The binder covered a largely helical surface of chorismate mutase from Calorimonas adulescens, where a glutamate-rich stretch ran beside a patch of methionine, proline and leucine side chains. Statements about binding describe the quality of computed interfaces, and neither structures nor outcomes were tested experimentally.

Target sequence: MGDERMVRGIRGATTCENTAASIEEAVMELTSAMMEENDVAPEDVACIIYSVTSDIDAVFPASCARKLGLNNVALLDVQEMAKPGDLHHCIRALMLVNTDKRQDEMRFVYLREAEALRPDKVGK

Starting minibinder, 90 residues: SEEKIEKLQKAIDKLKYLVENNKFLSEENKAILRALIRFFERALKKMKEDGGKRDFRPQVRAQQYAVKFFPNPGLEEVTAALKEALEVLQ

Computed backbone of the complex, before any changes:
Amino acid sequence: MGDERMVRGIRGATTCENTAASIEEAVMELTSAMMEENDVAPEDVACIIYSVTSDIDAVFPASCARKLGLNNVALLDVQEMAKPGDLHHCIRALMLVNTDKRQDEMRFVYLREAEALRPDKVGK
Amino acid sequence: SEEKIEKLQKAIDKLKYLVENNKFLSEENKAILRALIRFFERALKKMKEDGGKRDFRPQVRAQQYAVKFFPNPGLEEVTAALKEALEVLQ
Repeated sequence: MGDERMVRGIRGATTCENTAASIEEAVMELTSAMMEENDVAPEDVACIIYSVTSDIDAVFPASCARKLGLNNVALLDVQEMAKPGDLHHCIRALMLVNTDKRQDEMRFVYLREAEALRPDKVGK
Repeated sequence: SEEKIEKLQKAIDKLKYLVENNKFLSEENKAILRALIRFFERALKKMKEDGGKRDFRPQVRAQQYAVKFFPNPGLEEVTAALKEALEVLQ
């Protein structure tokens, strides 16, 4: 009752070039923005799953995210479903957090060319 | 406050100069530093919008960890400017 913290999901996406430096910059930017927009401290992050499109393979996104003090956080990198017509050079993130905020208060983060993936732009 | 906004802006300007001109930064260092600069730019924008009411200390804890990836020697100016920016947000 007095401990009303719940697990909530935060979605994010960005784009980058397929180089280690570009992926690192993009992942750190996206991950920090997802935490910032939702008032999430590193200790509140339960896990993050990063997916990459087939044209991104220069470095693991998870290794980039650890530079934000997420060394105790479960991180997983996966291949994104290869749907024809999907955005290229895309890194998506699903962050699970412990928070007292409601599901409808979660702020999803879409950066760079991944703004095309916003729910209000892909239809309902 | 206006004083904090001015301090953060100055630190951001110094970091932007250093990312392009410090000869000891590796490409990985530059990528990390650019991501940090974007964080500070987002924080500066929020400070201007809300008069400095937003508490950035949780995000500072995350970003402070990244400072460890700028080892001496040759990067003293970078670490000093990063600490200045982070101090404004604490």

The binder's second helix laid A31, I32 and A35 against the target's A21 to M28 stretch, while R38 and R42 paired with target glutamates. From the following loop, R54 reached target D39, and the third helix lay across target P42 and K67 to G69. Each round edited the working design, the best found up to that point. Residues below are the binder's unless assigned to the target.

Round 1 introduced R42Q, which ranked far lower. Arginine had formed a hydrogen bond with target S32, packed against target A33 and made a salt bridge to target E36. The variant had no reliable pose, perhaps because the shorter, neutral glutamine could not sustain that network.

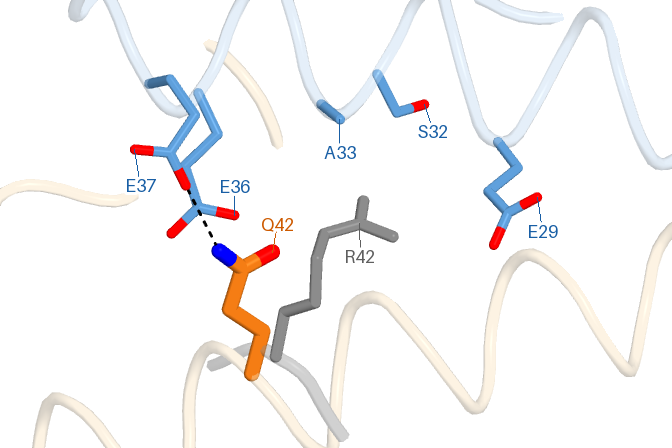
R42Q near target S32, A33 and E36, with the old side chain gray, the new one orange and target residues blue. Throughout, dashed lines are the polar contacts of just the one model drawn; only those that persist from model to model count as bonds in the text.

In round 2, R54W was predicted to weaken binding. Arginine had bonded to the backbone of target E36 and paired with target D39, whereas tryptophan only grazed them. A new salt bridge from K46 to target E37 apparently did not compensate.

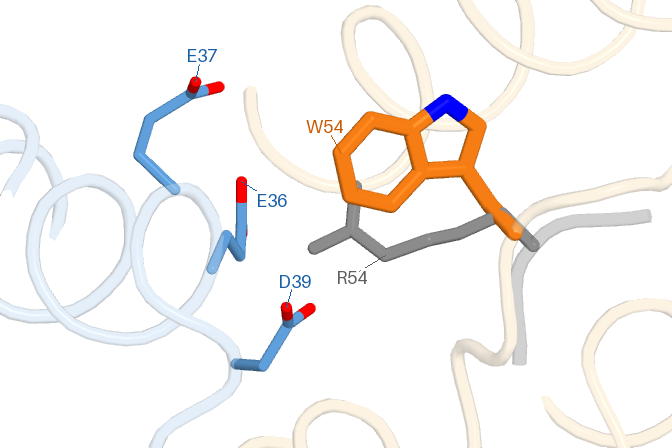
R54W beside target E36, E37 and D39.

Round 3 tried E28S, and the ranking was essentially unchanged. Glutamate had paired with target K67 but sat near the like-charged target E24, to which serine instead formed a hydrogen bond. Losing an attraction and a repulsion may have balanced out, and E28 stayed.

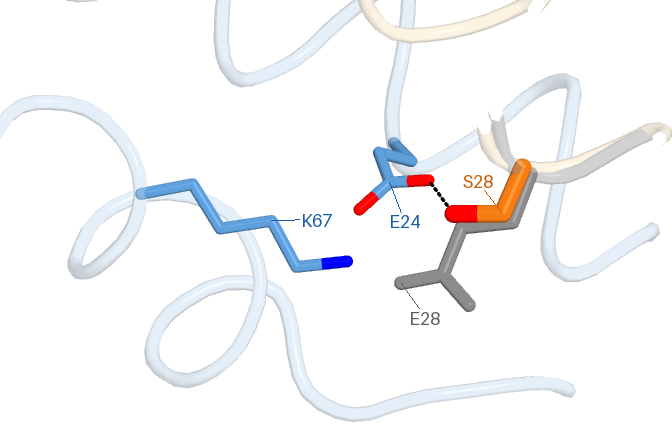
E28S with target E24 and K67.

A62S+Q64E+F69E, in round 4, ranked far lower. A62 had touched target P42 and L68, F69 had rested on target K67, and Q64 had lacked a steady partner. The variant could not be placed confidently, leaving the responsible edit unknown.

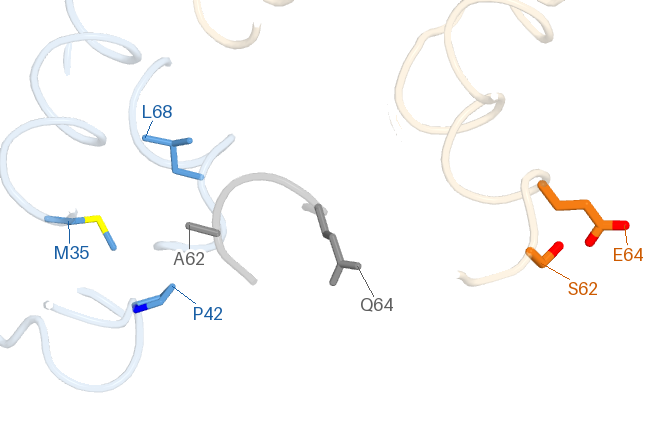
A62S+Q64E overlaid on the earlier pose, near target M35, P42 and L68.

Round 5 combined A43H+K46R+Y65W and was predicted to bind much worse. Only Y65 had been substantially engaged, covering target K67 to G69 and hydrogen bonding to target N71. All three replacements added bulk, but without a dependable pose, crowding remained conjecture.

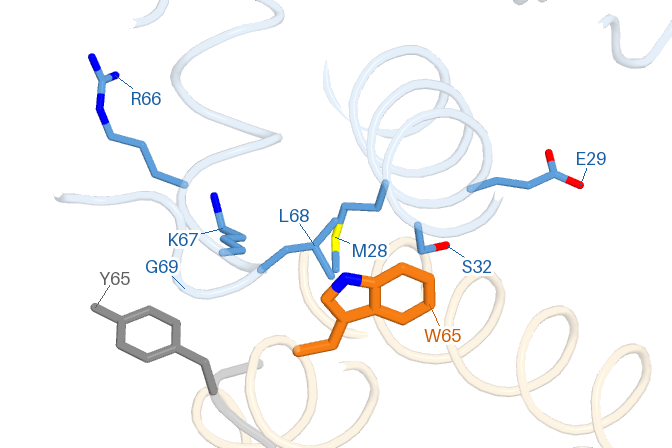
Y65W overlaid on the earlier pose, with target K67, L68 and G69.

In round 6, Y65V+F69Y+P71D ranked higher and became the working design. Valine kept contact with target K67 and G69 but gave up target L68 and N71. Y69 rested on target K67 as phenylalanine had, loop residue D71 made no steady contact, and K46 gained a salt bridge to target E37. No single edit could be credited.

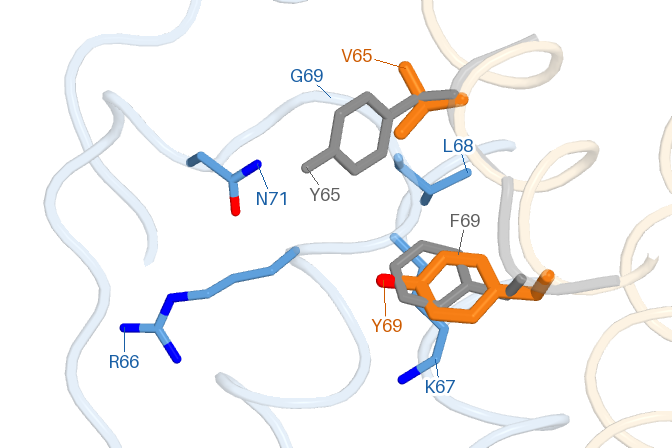
Y65V+F69Y beside target R66 to G69 and N71.

V65I, in round 7, was predicted to weaken binding. Isoleucine added target L68 to valine's contacts, but the bridge from K46 to target E37 disappeared. The extra carbon may have shifted how the binder sat.

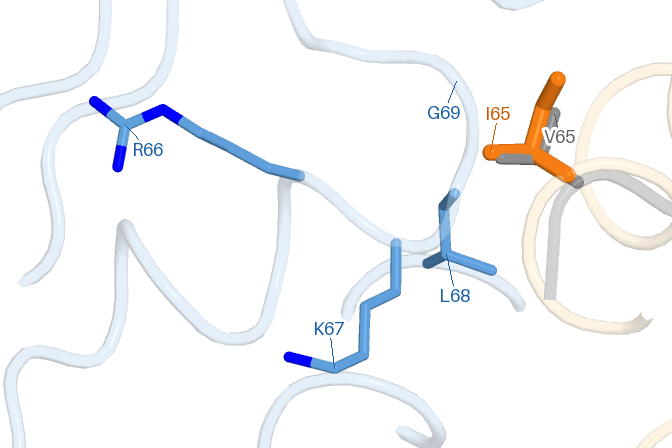
V65I against target K67, L68 and G69.

Round 8 paired A62G+V65I, which ranked lower. Glycine gave up alanine's packing on target P42 and may have loosened the helix, while I65 held only target G69. Because V65I had already ranked lower alone, glycine's share was unclear.

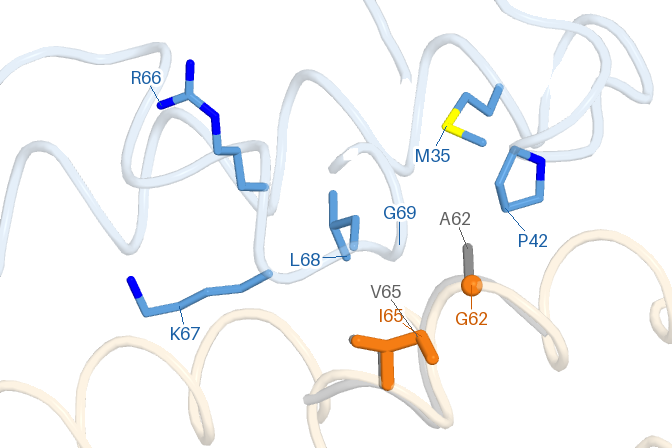
A62G+V65I near target P42 and R66 to G69.

With I32L+R34K+R42A, round 9 was predicted to bind far worse. I32 had packed against target E24, M28 and K67, and R34 against target E25. No trustworthy pose emerged. Removing the polar contacts of R42 was a plausible cause, although the other edits could have contributed.

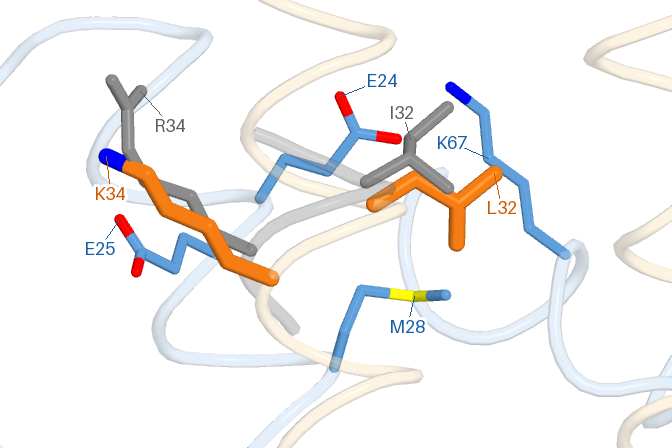
I32L+R34K with target E24, E25, M28 and K67.

Round 10 introduced A31W, and the design ranked much lower. Alanine had nestled against target A21, E24 and E25, where the helices probably approached too closely to admit an indole ring. The variant had no well-defined placement.

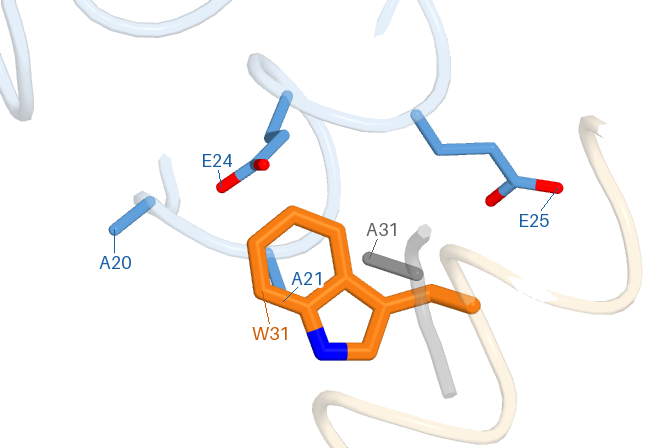
A31W beside target A20, A21, E24 and E25.

In round 11, A35F+F39W+R42K was predicted to weaken binding greatly. F35 extended beyond target M28 to target E29, S32 and L68, and W39 added a hydrogen bond to target E36. However, K42 kept only the salt bridge, and A31, R34 and R38 lost packing on target E25 or E29, suggesting a displaced helix.

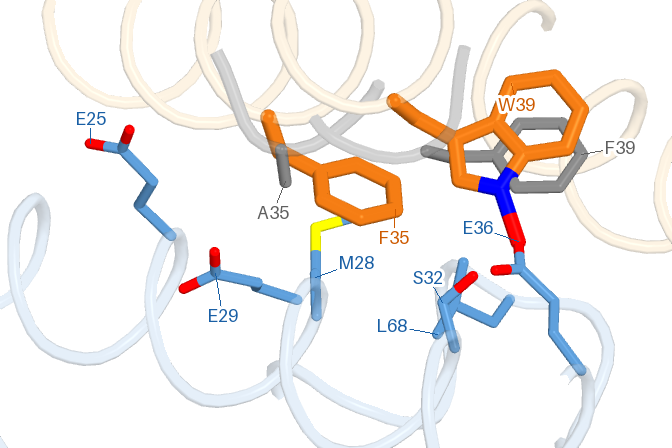
A35F+F39W with target M28, E29, S32, E36 and L68.

Round 12 tested R42K alone, which ranked far lower. Lysine left target S32, A33 and E36 to pair with target E37. F39 also lost its contact with target E36, although R54 gained a salt bridge there. Positive charge alone seemed insufficient to replace arginine's broad, hydrogen-bonding guanidinium group.

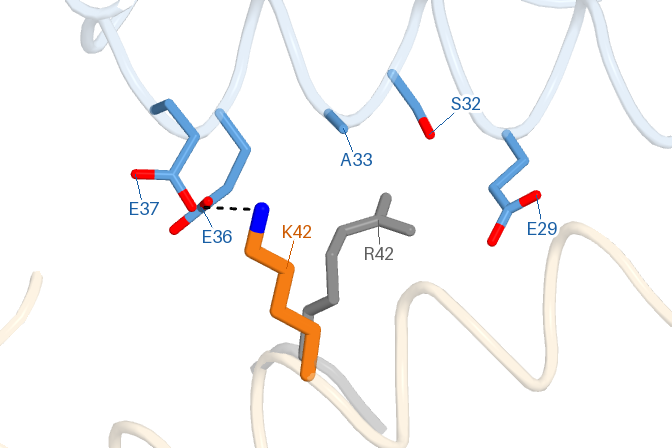
R42K near target S32, A33, E36 and E37.

A31G+R42Y+Y69R, in round 13, was predicted to bind much worse. The edits removed the methyl group facing target A21, replaced the arginine paired with target E36, and put a positive charge where tyrosine had met target K67. Each could have hurt, and no reliable pose was available to distinguish them.

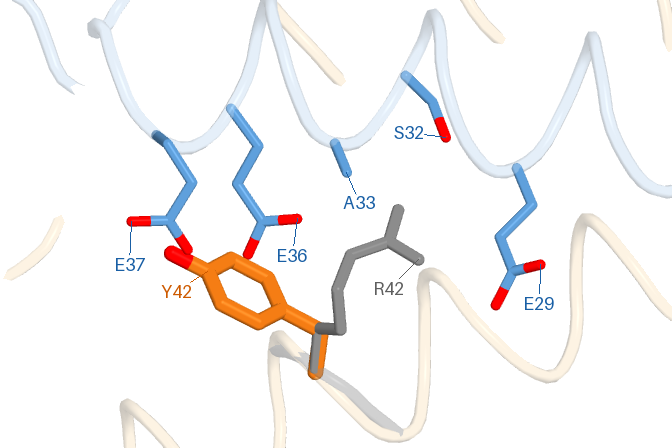
R42Y overlaid on the earlier pose, near target S32, A33 and E36.

Round 14 brought L36I+A62S, which was predicted to strengthen binding and was carried forward. Serine preserved the packing on target P42 and added a hydrogen bond to the backbone of target L68. That bond offered a likely explanation, though position 36, with no steady target contact before or after, might have acted within the binder.

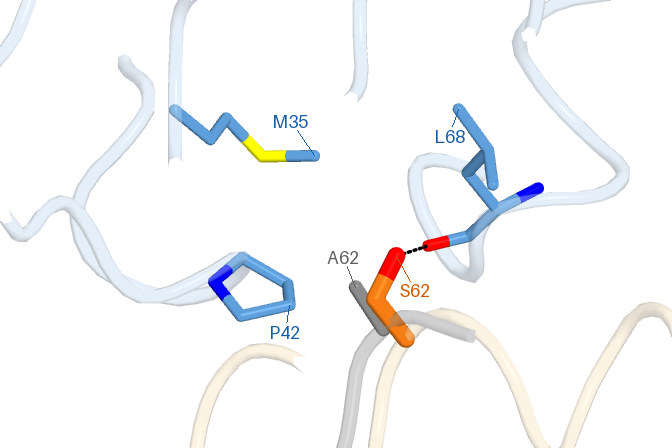
A62S beside target M35, P42 and L68.

In round 15, F56W ranked higher and joined the working design. Phenylalanine had made no lasting contact, whereas the larger tryptophan reached target E36, and Q59 gained packing against target M35. The indole appeared to extend the interface around a glutamate already held by R42 and R54.

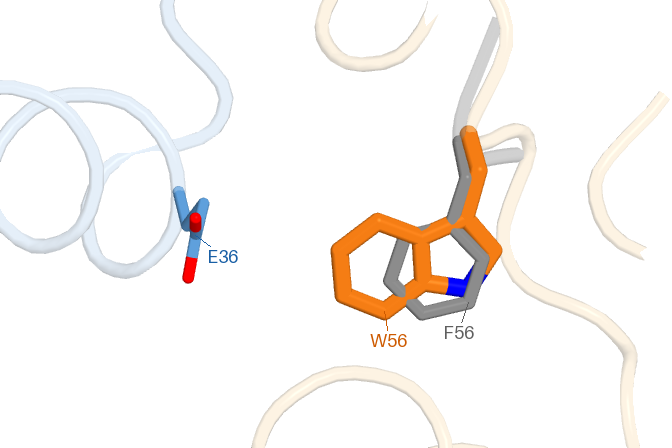
F56W with target E36.

R34P, in round 16, was predicted to weaken binding sharply. Proline still touched target E25, and E28 gained packing on target K67, but R42 lost target S32 and A33, and R54 no longer packed on target E36. Lacking a backbone amide hydrogen, proline probably distorted the second helix.

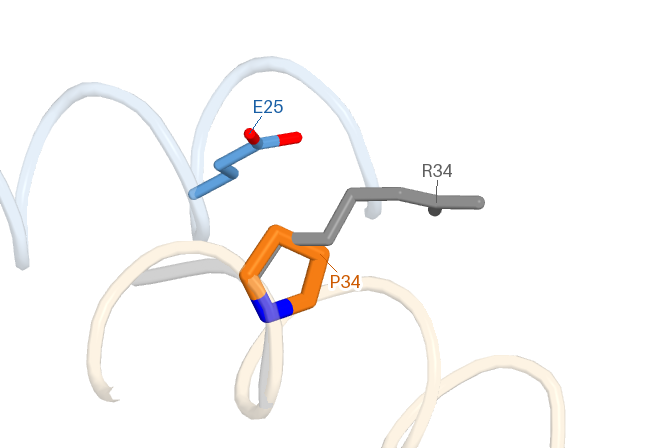
R34P next to target E25.

Round 17 combined R42H+R54V+Y69W and ranked far lower. The arginines that had paired with target E36 and D39 were both removed, and the ring against target K67 was enlarged. The pose became uncertain, consistent with earlier arginine losses, although no edit was isolated.

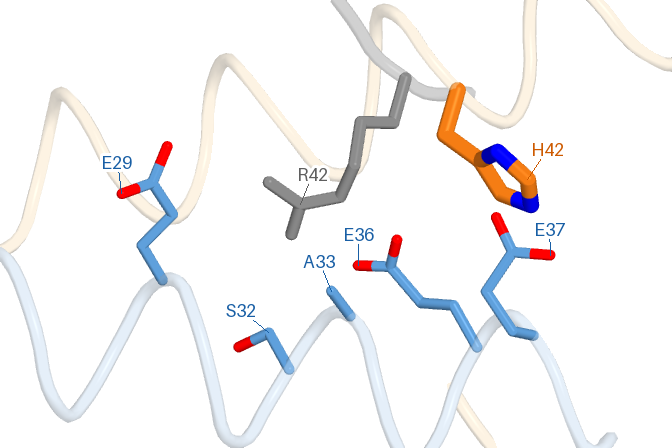
R42H overlaid on the earlier pose, with target S32, A33 and E36.

In round 18, R38L was predicted to bind better and was retained. Arginine had formed salt bridges with target E25 and E29 but lay near target R112. Leucine simply packed against target E29, and A31 gained contact with target E24. Relief of charge repulsion and a snugger fit may have outweighed the lost bridges.

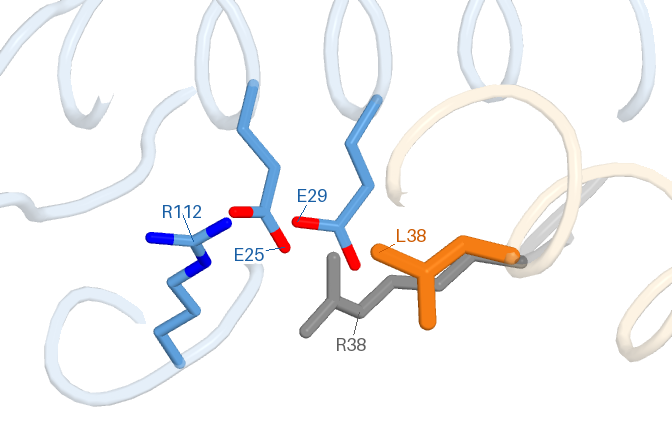
R38L among target E25, E29 and R112.

Round 19 tried S62F, which ranked much lower. Phenylalanine touched target S32, M35, P42, L68 and L70 but forfeited serine's hydrogen bond. I32 and V65 lost their packing on target K67, and A66 lost its backbone hydrogen bond to it, suggesting that the ring wedged the surfaces apart.

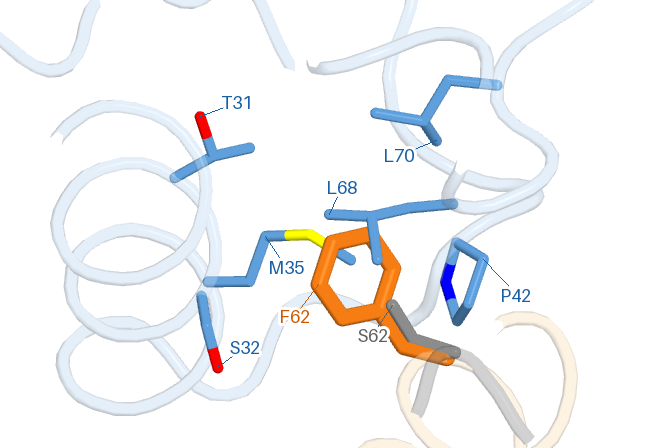
S62F among target S32, M35, P42, L68 and L70.

The best design overall came from round 18. It carried L36I+R38L+F56W+A62S+Y65V+F69Y+P71D, ranked far higher than the start and had a confidently predicted interface.

Final sequence: SEEKIEKLQKAIDKLKYLVENNKFLSEENKAILRAIILFFERALKKMKEDGGKRDWRPQVRSQQVAVKYFDNPGLEEVTAALKEALEVLQ

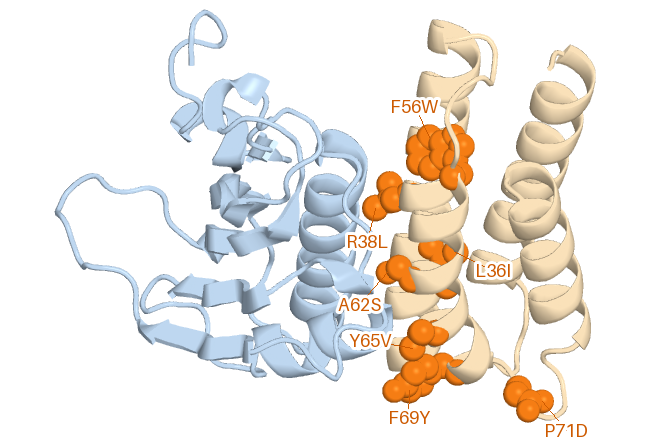
The whole final complex, with the target pale blue, the binder pale orange and side chains that differ from the start as orange spheres.

The predictions favored a binder anchored around target E36, with arginine at 42 spanning target S32 to E36, arginine at 54 reaching target D39, and tryptophan at 56 alongside. Every variant lacking R42 ranked far lower, even with lysine in its place. Positive charge was not favored everywhere on this acidic surface, since leucine outranked arginine at 38, near target R112.

Elsewhere, the predictions favored compact side chains: alanine at 31 against the target helix and, on the evidence of combined edits, alanine at 35 over target M28, serine at 62 bonding to the backbone of target L68, and valine at 65. The best design also held target K67 with I32, the A66 backbone and an aromatic ring at 69. The changes to avoid were large rings at 31 or 62, isoleucine at 65 and proline within the second helix. Added contacts tended not to improve predicted binding when they displaced existing ones.